The target is chloramphenicol acetyltransferase from bacteria, and the binder is a 76-residue minibinder.

Target sequence: MKIIDIESWNRKEHFEFFSQMASPYFGFTTEVDCTKAYQYAKENRHSFFATYLHRSMLAVNAVDELKLRIVEGKVVLYDTIHAGSTIAREDGTFGFAFIPFSEDFRGFNARMQKEIEAVQQSSGLRLKNGDIGKDLIRHTTIPWNSFSALLHPTGFNNSESVPKITFGKFSIRDGKKYLPVSVEAHHGLADGLHLARYLEVFQRELDRD

Starting binder, the first parent sequence: GEEEENEKKKKRLTELYNQLKDYFENDDSMSAEEAREAAREFLRLYRALKKAGEIDEEVEKEFQDIGQIAVFMVAQ

Every structure and binding outcome below comes from computation; no laboratory affinity measurement supports any of them.

## N26P

In comparison to the parent sequence, the binder carrying N26P shows no change in predicted affinity for the target. N26 sits in the loop after helix 1, where it only grazes target residues K169 and F170. P26 packs on target F170 and I172 instead, and binder D65 gains hydrogen bonds to S47 and the backbone of F48. The added contacts bring no predicted benefit, and they do not explain why. The parent sequence stays as it was.

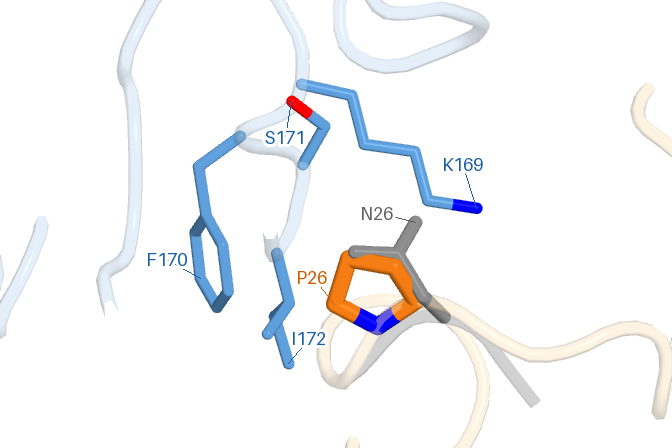
Close-up of N26P near target residues K169, F170, S171 and I172, with the old side chain gray, the new one orange and the target's residues blue. Only one of the repeated predictions is pictured each time, with dashes for its possible hydrogen bonds; the description keeps to bonds found in a majority of the models.

## Y23D + F72S

Y23D + F72S on the binder: predicted binding is down versus the parent sequence. In helix 1, Y23 packs on target K169 and forms a backbone hydrogen bond to it. In helix 3, F72 packs on target F49, S85 and I87. Neither replacement can be placed reliably in the model. A likely reason is that small or charged polar groups cannot replace the aromatic packing, though the pair does not show which mutation matters more. The parent sequence is kept.

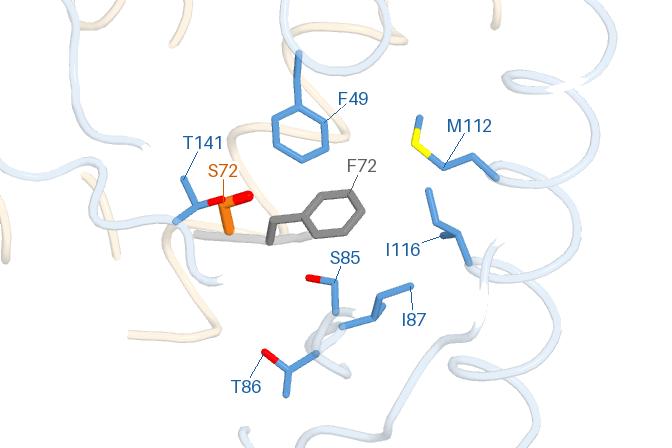
Close-up of F72S, laid onto the earlier design's pose, near target residues F49, S85, T86, I87, M112, I116 and T141.

## K61L + I69L

The variant K61L + I69L has a higher predicted target affinity than the parent sequence. Both positions are in helix 3. K61 lies close to target R45, a like charge, whereas L61 packs on that residue. L69 keeps the packing of I69 on target F49, and binder F72 also reaches I99. Relief of the repulsion at R45 may contribute, but the two mutations are not separated. Both carry forward in the new parent sequence.

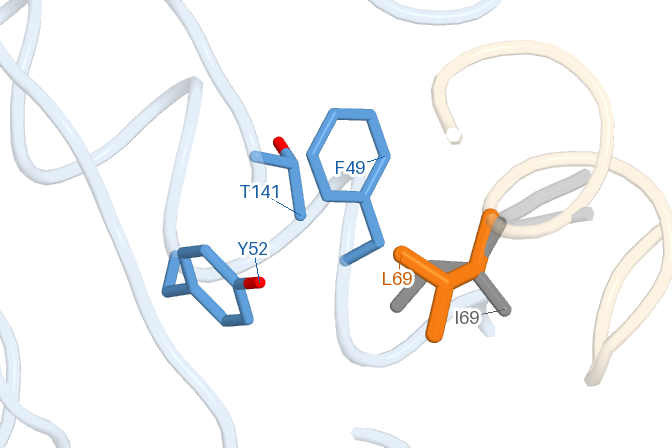
Close-up of I69L near target residues F49, Y52 and T141.

## R47T + K50N + F72L

With R47T + K50N + F72L, the binder is expected to show a large loss in affinity relative to the parent sequence. In helix 2, R47 packs on and forms a salt bridge with target E90, while K50 forms one with E117. F72 packs on F49, S85, I87, I99 and M112. None of the three new side chains has a dependable modelled position. Loss of two positive charges facing acidic residues is a plausible cause, but F72L changes at the same time. The parent sequence remains in place.

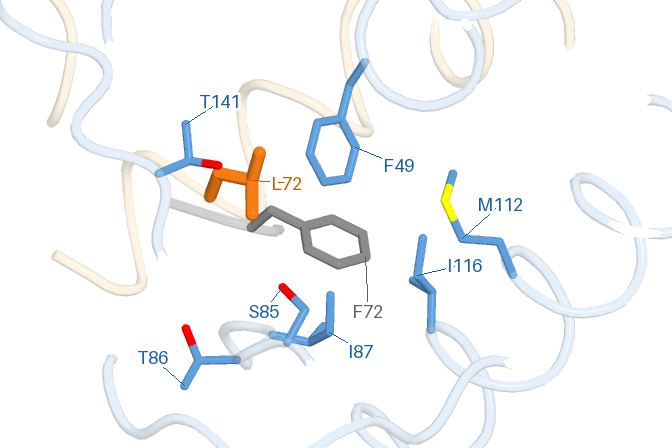
Close-up of F72L near target residues F49, S85, T86, I87, M112, I116 and T141.

## Q64R

What happens to predicted binding with Q64R is that it goes down sharply. Q64, in helix 3, forms a backbone hydrogen bond to target S47 and another hydrogen bond to N109. The model cannot settle on a position for R64. Arginine is larger and charged, so it probably does not fit where the neutral glutamine does. The parent sequence is unchanged.

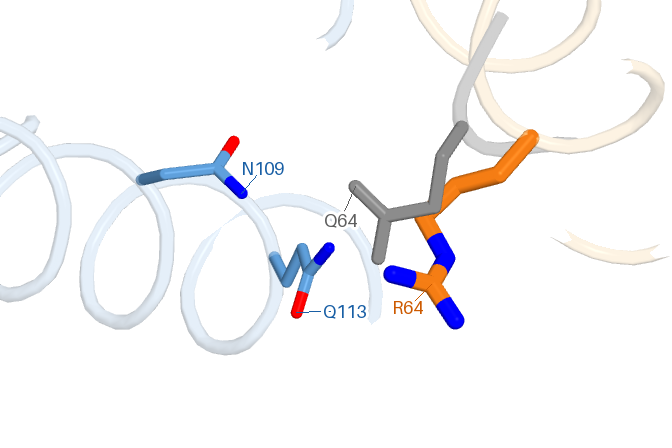
Close-up of Q64R near target residues N109 and Q113.

## R47W

In comparison to the parent sequence, the binder carrying R47W shows a large predicted gain in affinity for the target. R47 packs on target E90 and forms a salt bridge with it. W47 gives up that charge pairing but packs on E90, I116, E117 and Q120. The broad aromatic surface appears to be worth more here than the single salt bridge. W47 carries forward in the new parent sequence.

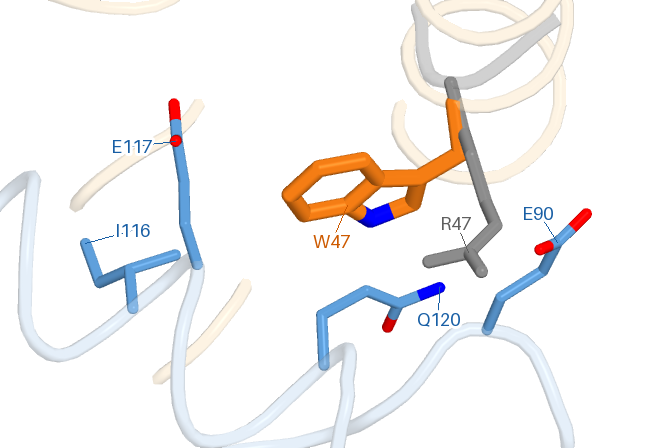
Close-up of R47W near target residues E90, I116, E117 and Q120.

## M73G

M73G on the binder: predicted binding is up versus the parent sequence. M73, near the end of helix 3, packs on target P143 and W144. G73 has no side chain to do so, but its backbone forms a hydrogen bond to W144. Elsewhere, binder A35 now packs on W144, and E60 and Q68 hydrogen-bond to Q113. Removing the bulky side chain may let the backbone come closer to the target. G73 carries forward.

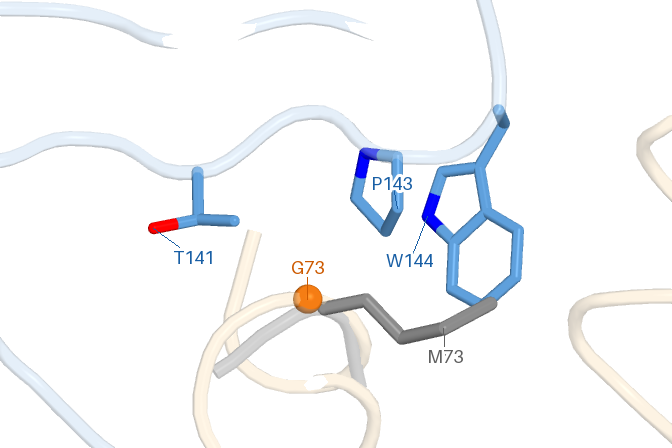
Close-up of M73G near target residues T141, P143 and W144.

## Y23F + A70V

The variant Y23F + A70V has a predicted target affinity similar to that of the parent sequence. The side chain of Y23 hydrogen-bonds to the backbone of target W144. F23 cannot, as it lacks the hydroxyl, but it packs on W144 and K169 and keeps the backbone hydrogen bond to K169. Position 70, in helix 3, has no steady target contact with either residue. The added aromatic packing may offset the lost hydrogen bond. Neither mutation is carried forward.

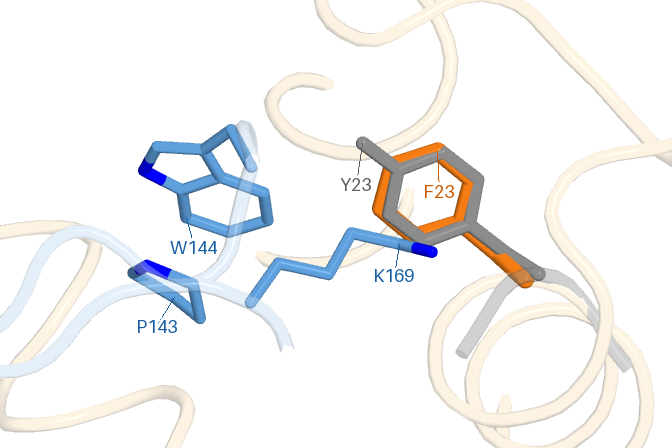
Close-up of Y23F near target residues P143, W144 and K169.

## Y23F + E60K + F72L

With Y23F + E60K + F72L, the binder is expected to show a loss in affinity relative to the parent sequence. F23 again exchanges a hydrogen bond to W144 for packing on it. E60, in helix 3, hydrogen-bonds to target Q113, while K60 has no steady contact. L72 retains F49, I87 and T141 but loses S85, I99 and M112. The smaller, non-aromatic leucine probably fills less of the site, though E60K may also contribute. The parent sequence stands.

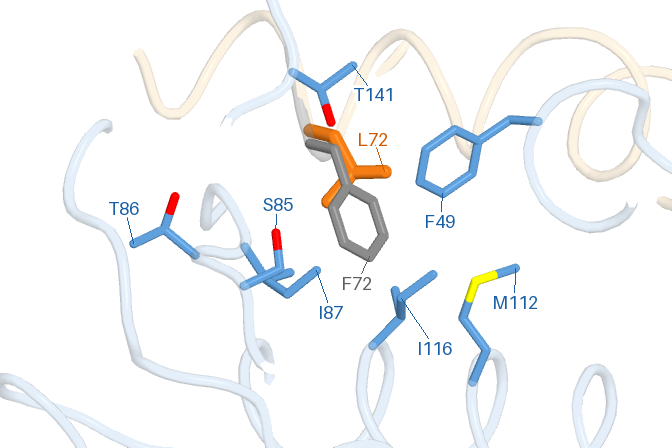
Close-up of F72L near target residues F49, S85, T86, I87, M112, I116 and T141.

## F72Y

What happens to predicted binding with F72Y is that it goes down by a large margin. F72 packs on target F49, S85, I87, I99, M112 and T141. Y72 keeps four of these partners but loses I99 and M112. As the only mutation, it shows that an aromatic ring alone is not enough: the added hydroxyl is probably unwelcome in this largely nonpolar site. The parent sequence retains F72.

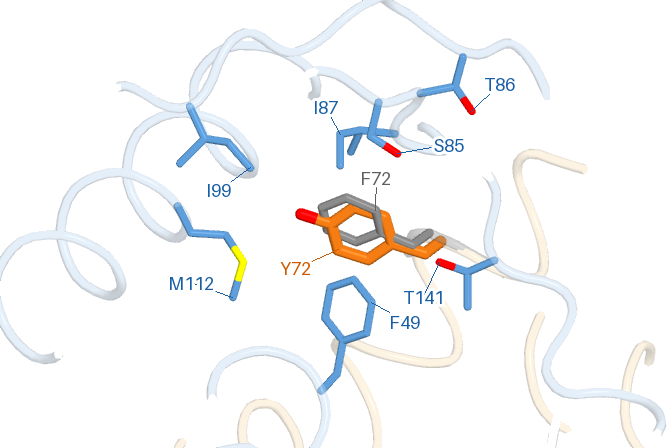
Close-up of F72Y near target residues F49, S85, T86, I87, I99, M112 and T141.

## W47Y + D65S

In comparison to the parent sequence, the binder carrying W47Y + D65S shows no change in predicted affinity for the target. Y47 still packs on target E90 and Q120 but loses I116. In helix 3, D65 forms a salt bridge with K42; S65 instead packs on S47 and hydrogen-bonds to the backbone of F48 and F49. These gains and losses may balance, but the pair cannot show whether each mutation is neutral alone. The parent sequence is kept.

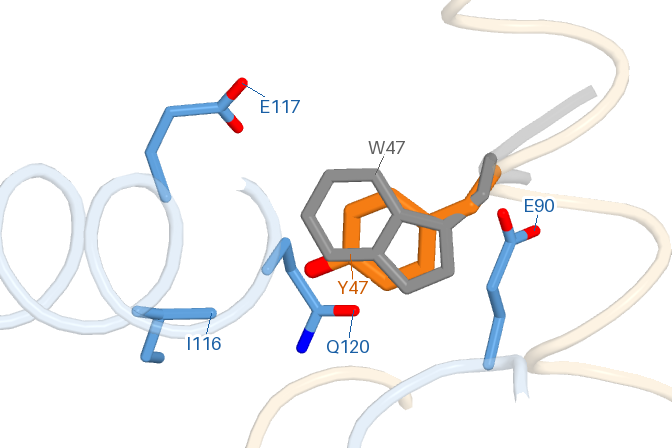
Close-up of W47Y near target residues E90, I116, E117 and Q120.

## N26P + A70V + V74L

N26P + A70V + V74L on the binder: predicted binding is up versus the parent sequence. N26 has no steady contact in this parent, while P26 packs on target K169, F170 and I172. V70 still touches nothing steadily. At the end of helix 3, V74 packs on A88, whereas the larger L74 packs on W144. Extra nonpolar contact is a plausible reason, but the gain belongs to the group. All three mutations carry forward.

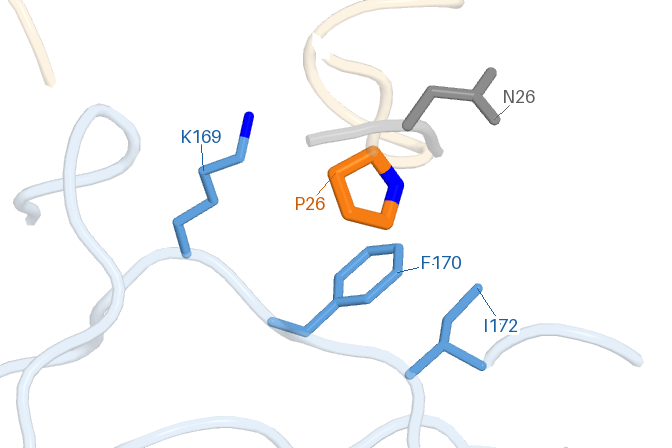
Close-up of N26P near target residues K169, F170 and I172.

## E7A + Y23F + A39G

The variant E7A + Y23F + A39G has a predicted target affinity similar to that of the parent sequence. Position 7, in helix 1, has no steady contact before or after. F23 makes the same exchange at W144 as before, and G39, in helix 2, loses only a slight contact with W144. The small net change in contacts is consistent with the result. The parent sequence does not change.

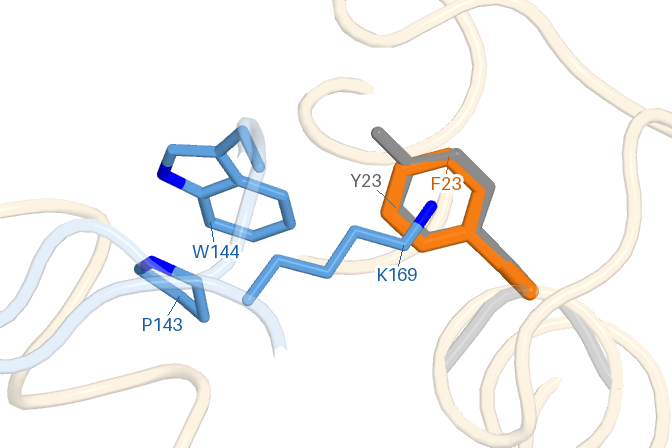
Close-up of Y23F near target residues P143, W144 and K169.

## E25D + Q68E + L69F

With E25D + Q68E + L69F, the binder is expected to show a loss in affinity relative to the parent sequence. In helix 1, E25 hydrogen-bonds to target Y38, but D25 makes only slight contacts there. In helix 3, E68 keeps hydrogen bonds to S47 and Q113 but loses the one to N109. F69 packs on F49, T141 and P143. Aspartate's shorter side chain may explain the weaker contact with Y38; the overall loss cannot be assigned to one mutation. None is retained.

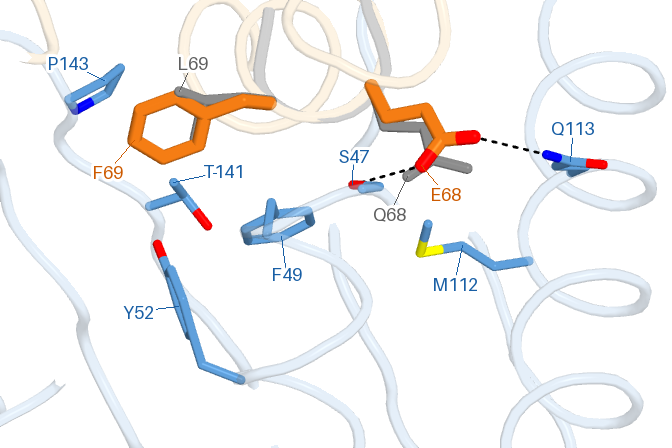
Close-up of Q68E and L69F near target residues S47, F49, Y52, M112, Q113, T141 and P143.

## Y23F + W47M + G67Y + Q68L

What happens to predicted binding with Y23F + W47M + G67Y + Q68L is that it goes up. F23 packs on target W144 and K169. M47 keeps E90 and Q120 but loses I116 and E117, while Y67, in helix 3, newly packs on I116. L68 gives up hydrogen bonds to S47, N109 and Q113, and packs on F49 and M112. Nonpolar packing may outweigh the lost polar contacts, but no single mutation can be credited. All four carry forward.

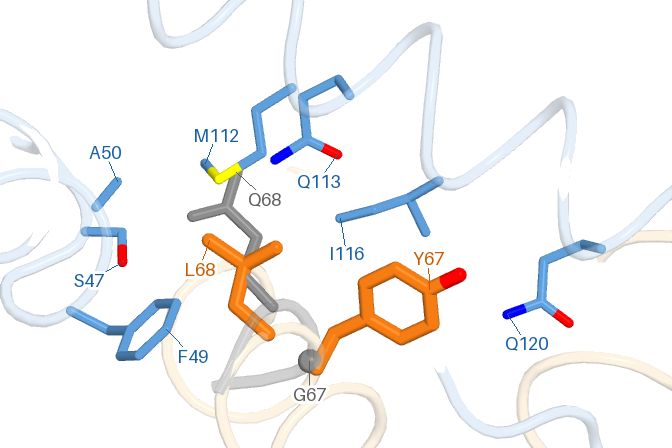
Close-up of Q68L and G67Y near target residues S47, F49, A50, M112, Q113, I116 and Q120.

## L61F + F72P + A75D

In comparison to the parent sequence, the binder carrying L61F + F72P + A75D shows a large predicted loss of affinity for the target. F61 still packs on target R45. P72 replaces F72's broad packing with contacts to T86 and F94 only. In the loop after helix 3, A75 packs on T86, I87 and A88 and forms a backbone hydrogen bond to T86; D75 has no steady contact. Proline tends to disrupt helices, which may contribute, but the mutations are not separated. The parent sequence is unchanged.

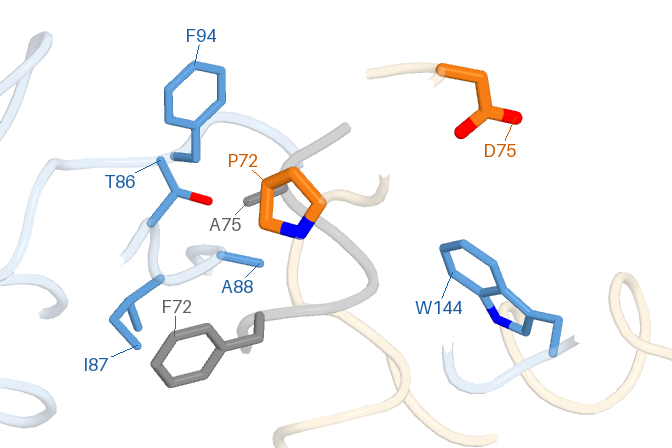
Close-up of F72P and A75D, with the old binder laid onto the new pose, near target residues T86, I87, A88, F94 and W144.

## Final design

The best design overall is the parent sequence carrying F23, P26, M47, L61, Y67, L68, L69, V70, G73 and L74. Its predicted affinity is far higher than that of the starting binder.

Final binder sequence: GEEEENEKKKKRLTELYNQLKDFFEPDDSMSAEEAREAAREFLRLYMALKKAGEIDEEVELEFQDIYLLVVFGLAQ

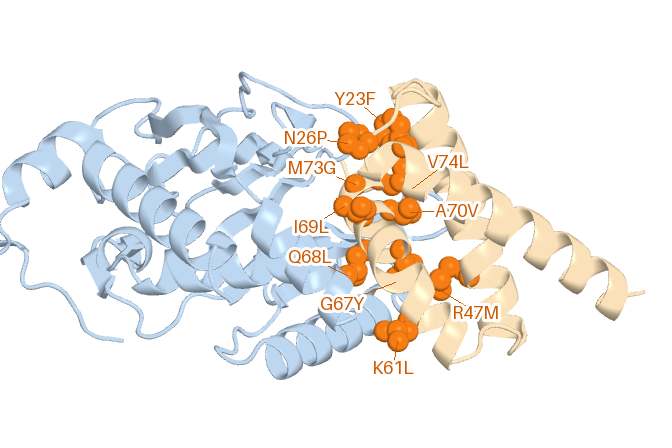
The whole final complex, with the target pale blue, the binder pale orange and the side chains that differ from the start shown as orange spheres.

## What this target wants from a binder

The predictions favor a largely nonpolar helix 3 centered on F72, which packs among target F49, L53, S85, I87, M112, I116 and T141. Tyrosine alone is predicted to be much worse there, and serine, leucine and proline appear only in losing combinations. Around it, leucines at 61, 68 and 69 and tyrosine at 67 suit the models, although each arrives as part of a group. Q64 is best left alone, as arginine is strongly disfavored.

Position 47 favors a large side chain that packs on target E90 and Q120. Tryptophan clearly beats arginine, while tyrosine and methionine are supported only in combinations. Near target W144, glycine at 73 is favored over methionine, and leucine at 74 belongs to an improved group. At 23, phenylalanine and tyrosine look nearly interchangeable, whereas aspartate appears in a losing pair. Proline at 26 is tolerated.

The predictions advise against placing positive charge near target R45, and against adding polar groups where F72 packs. They also favor keeping E25 and A75, with less certainty, because their replacements were tested only alongside other mutations.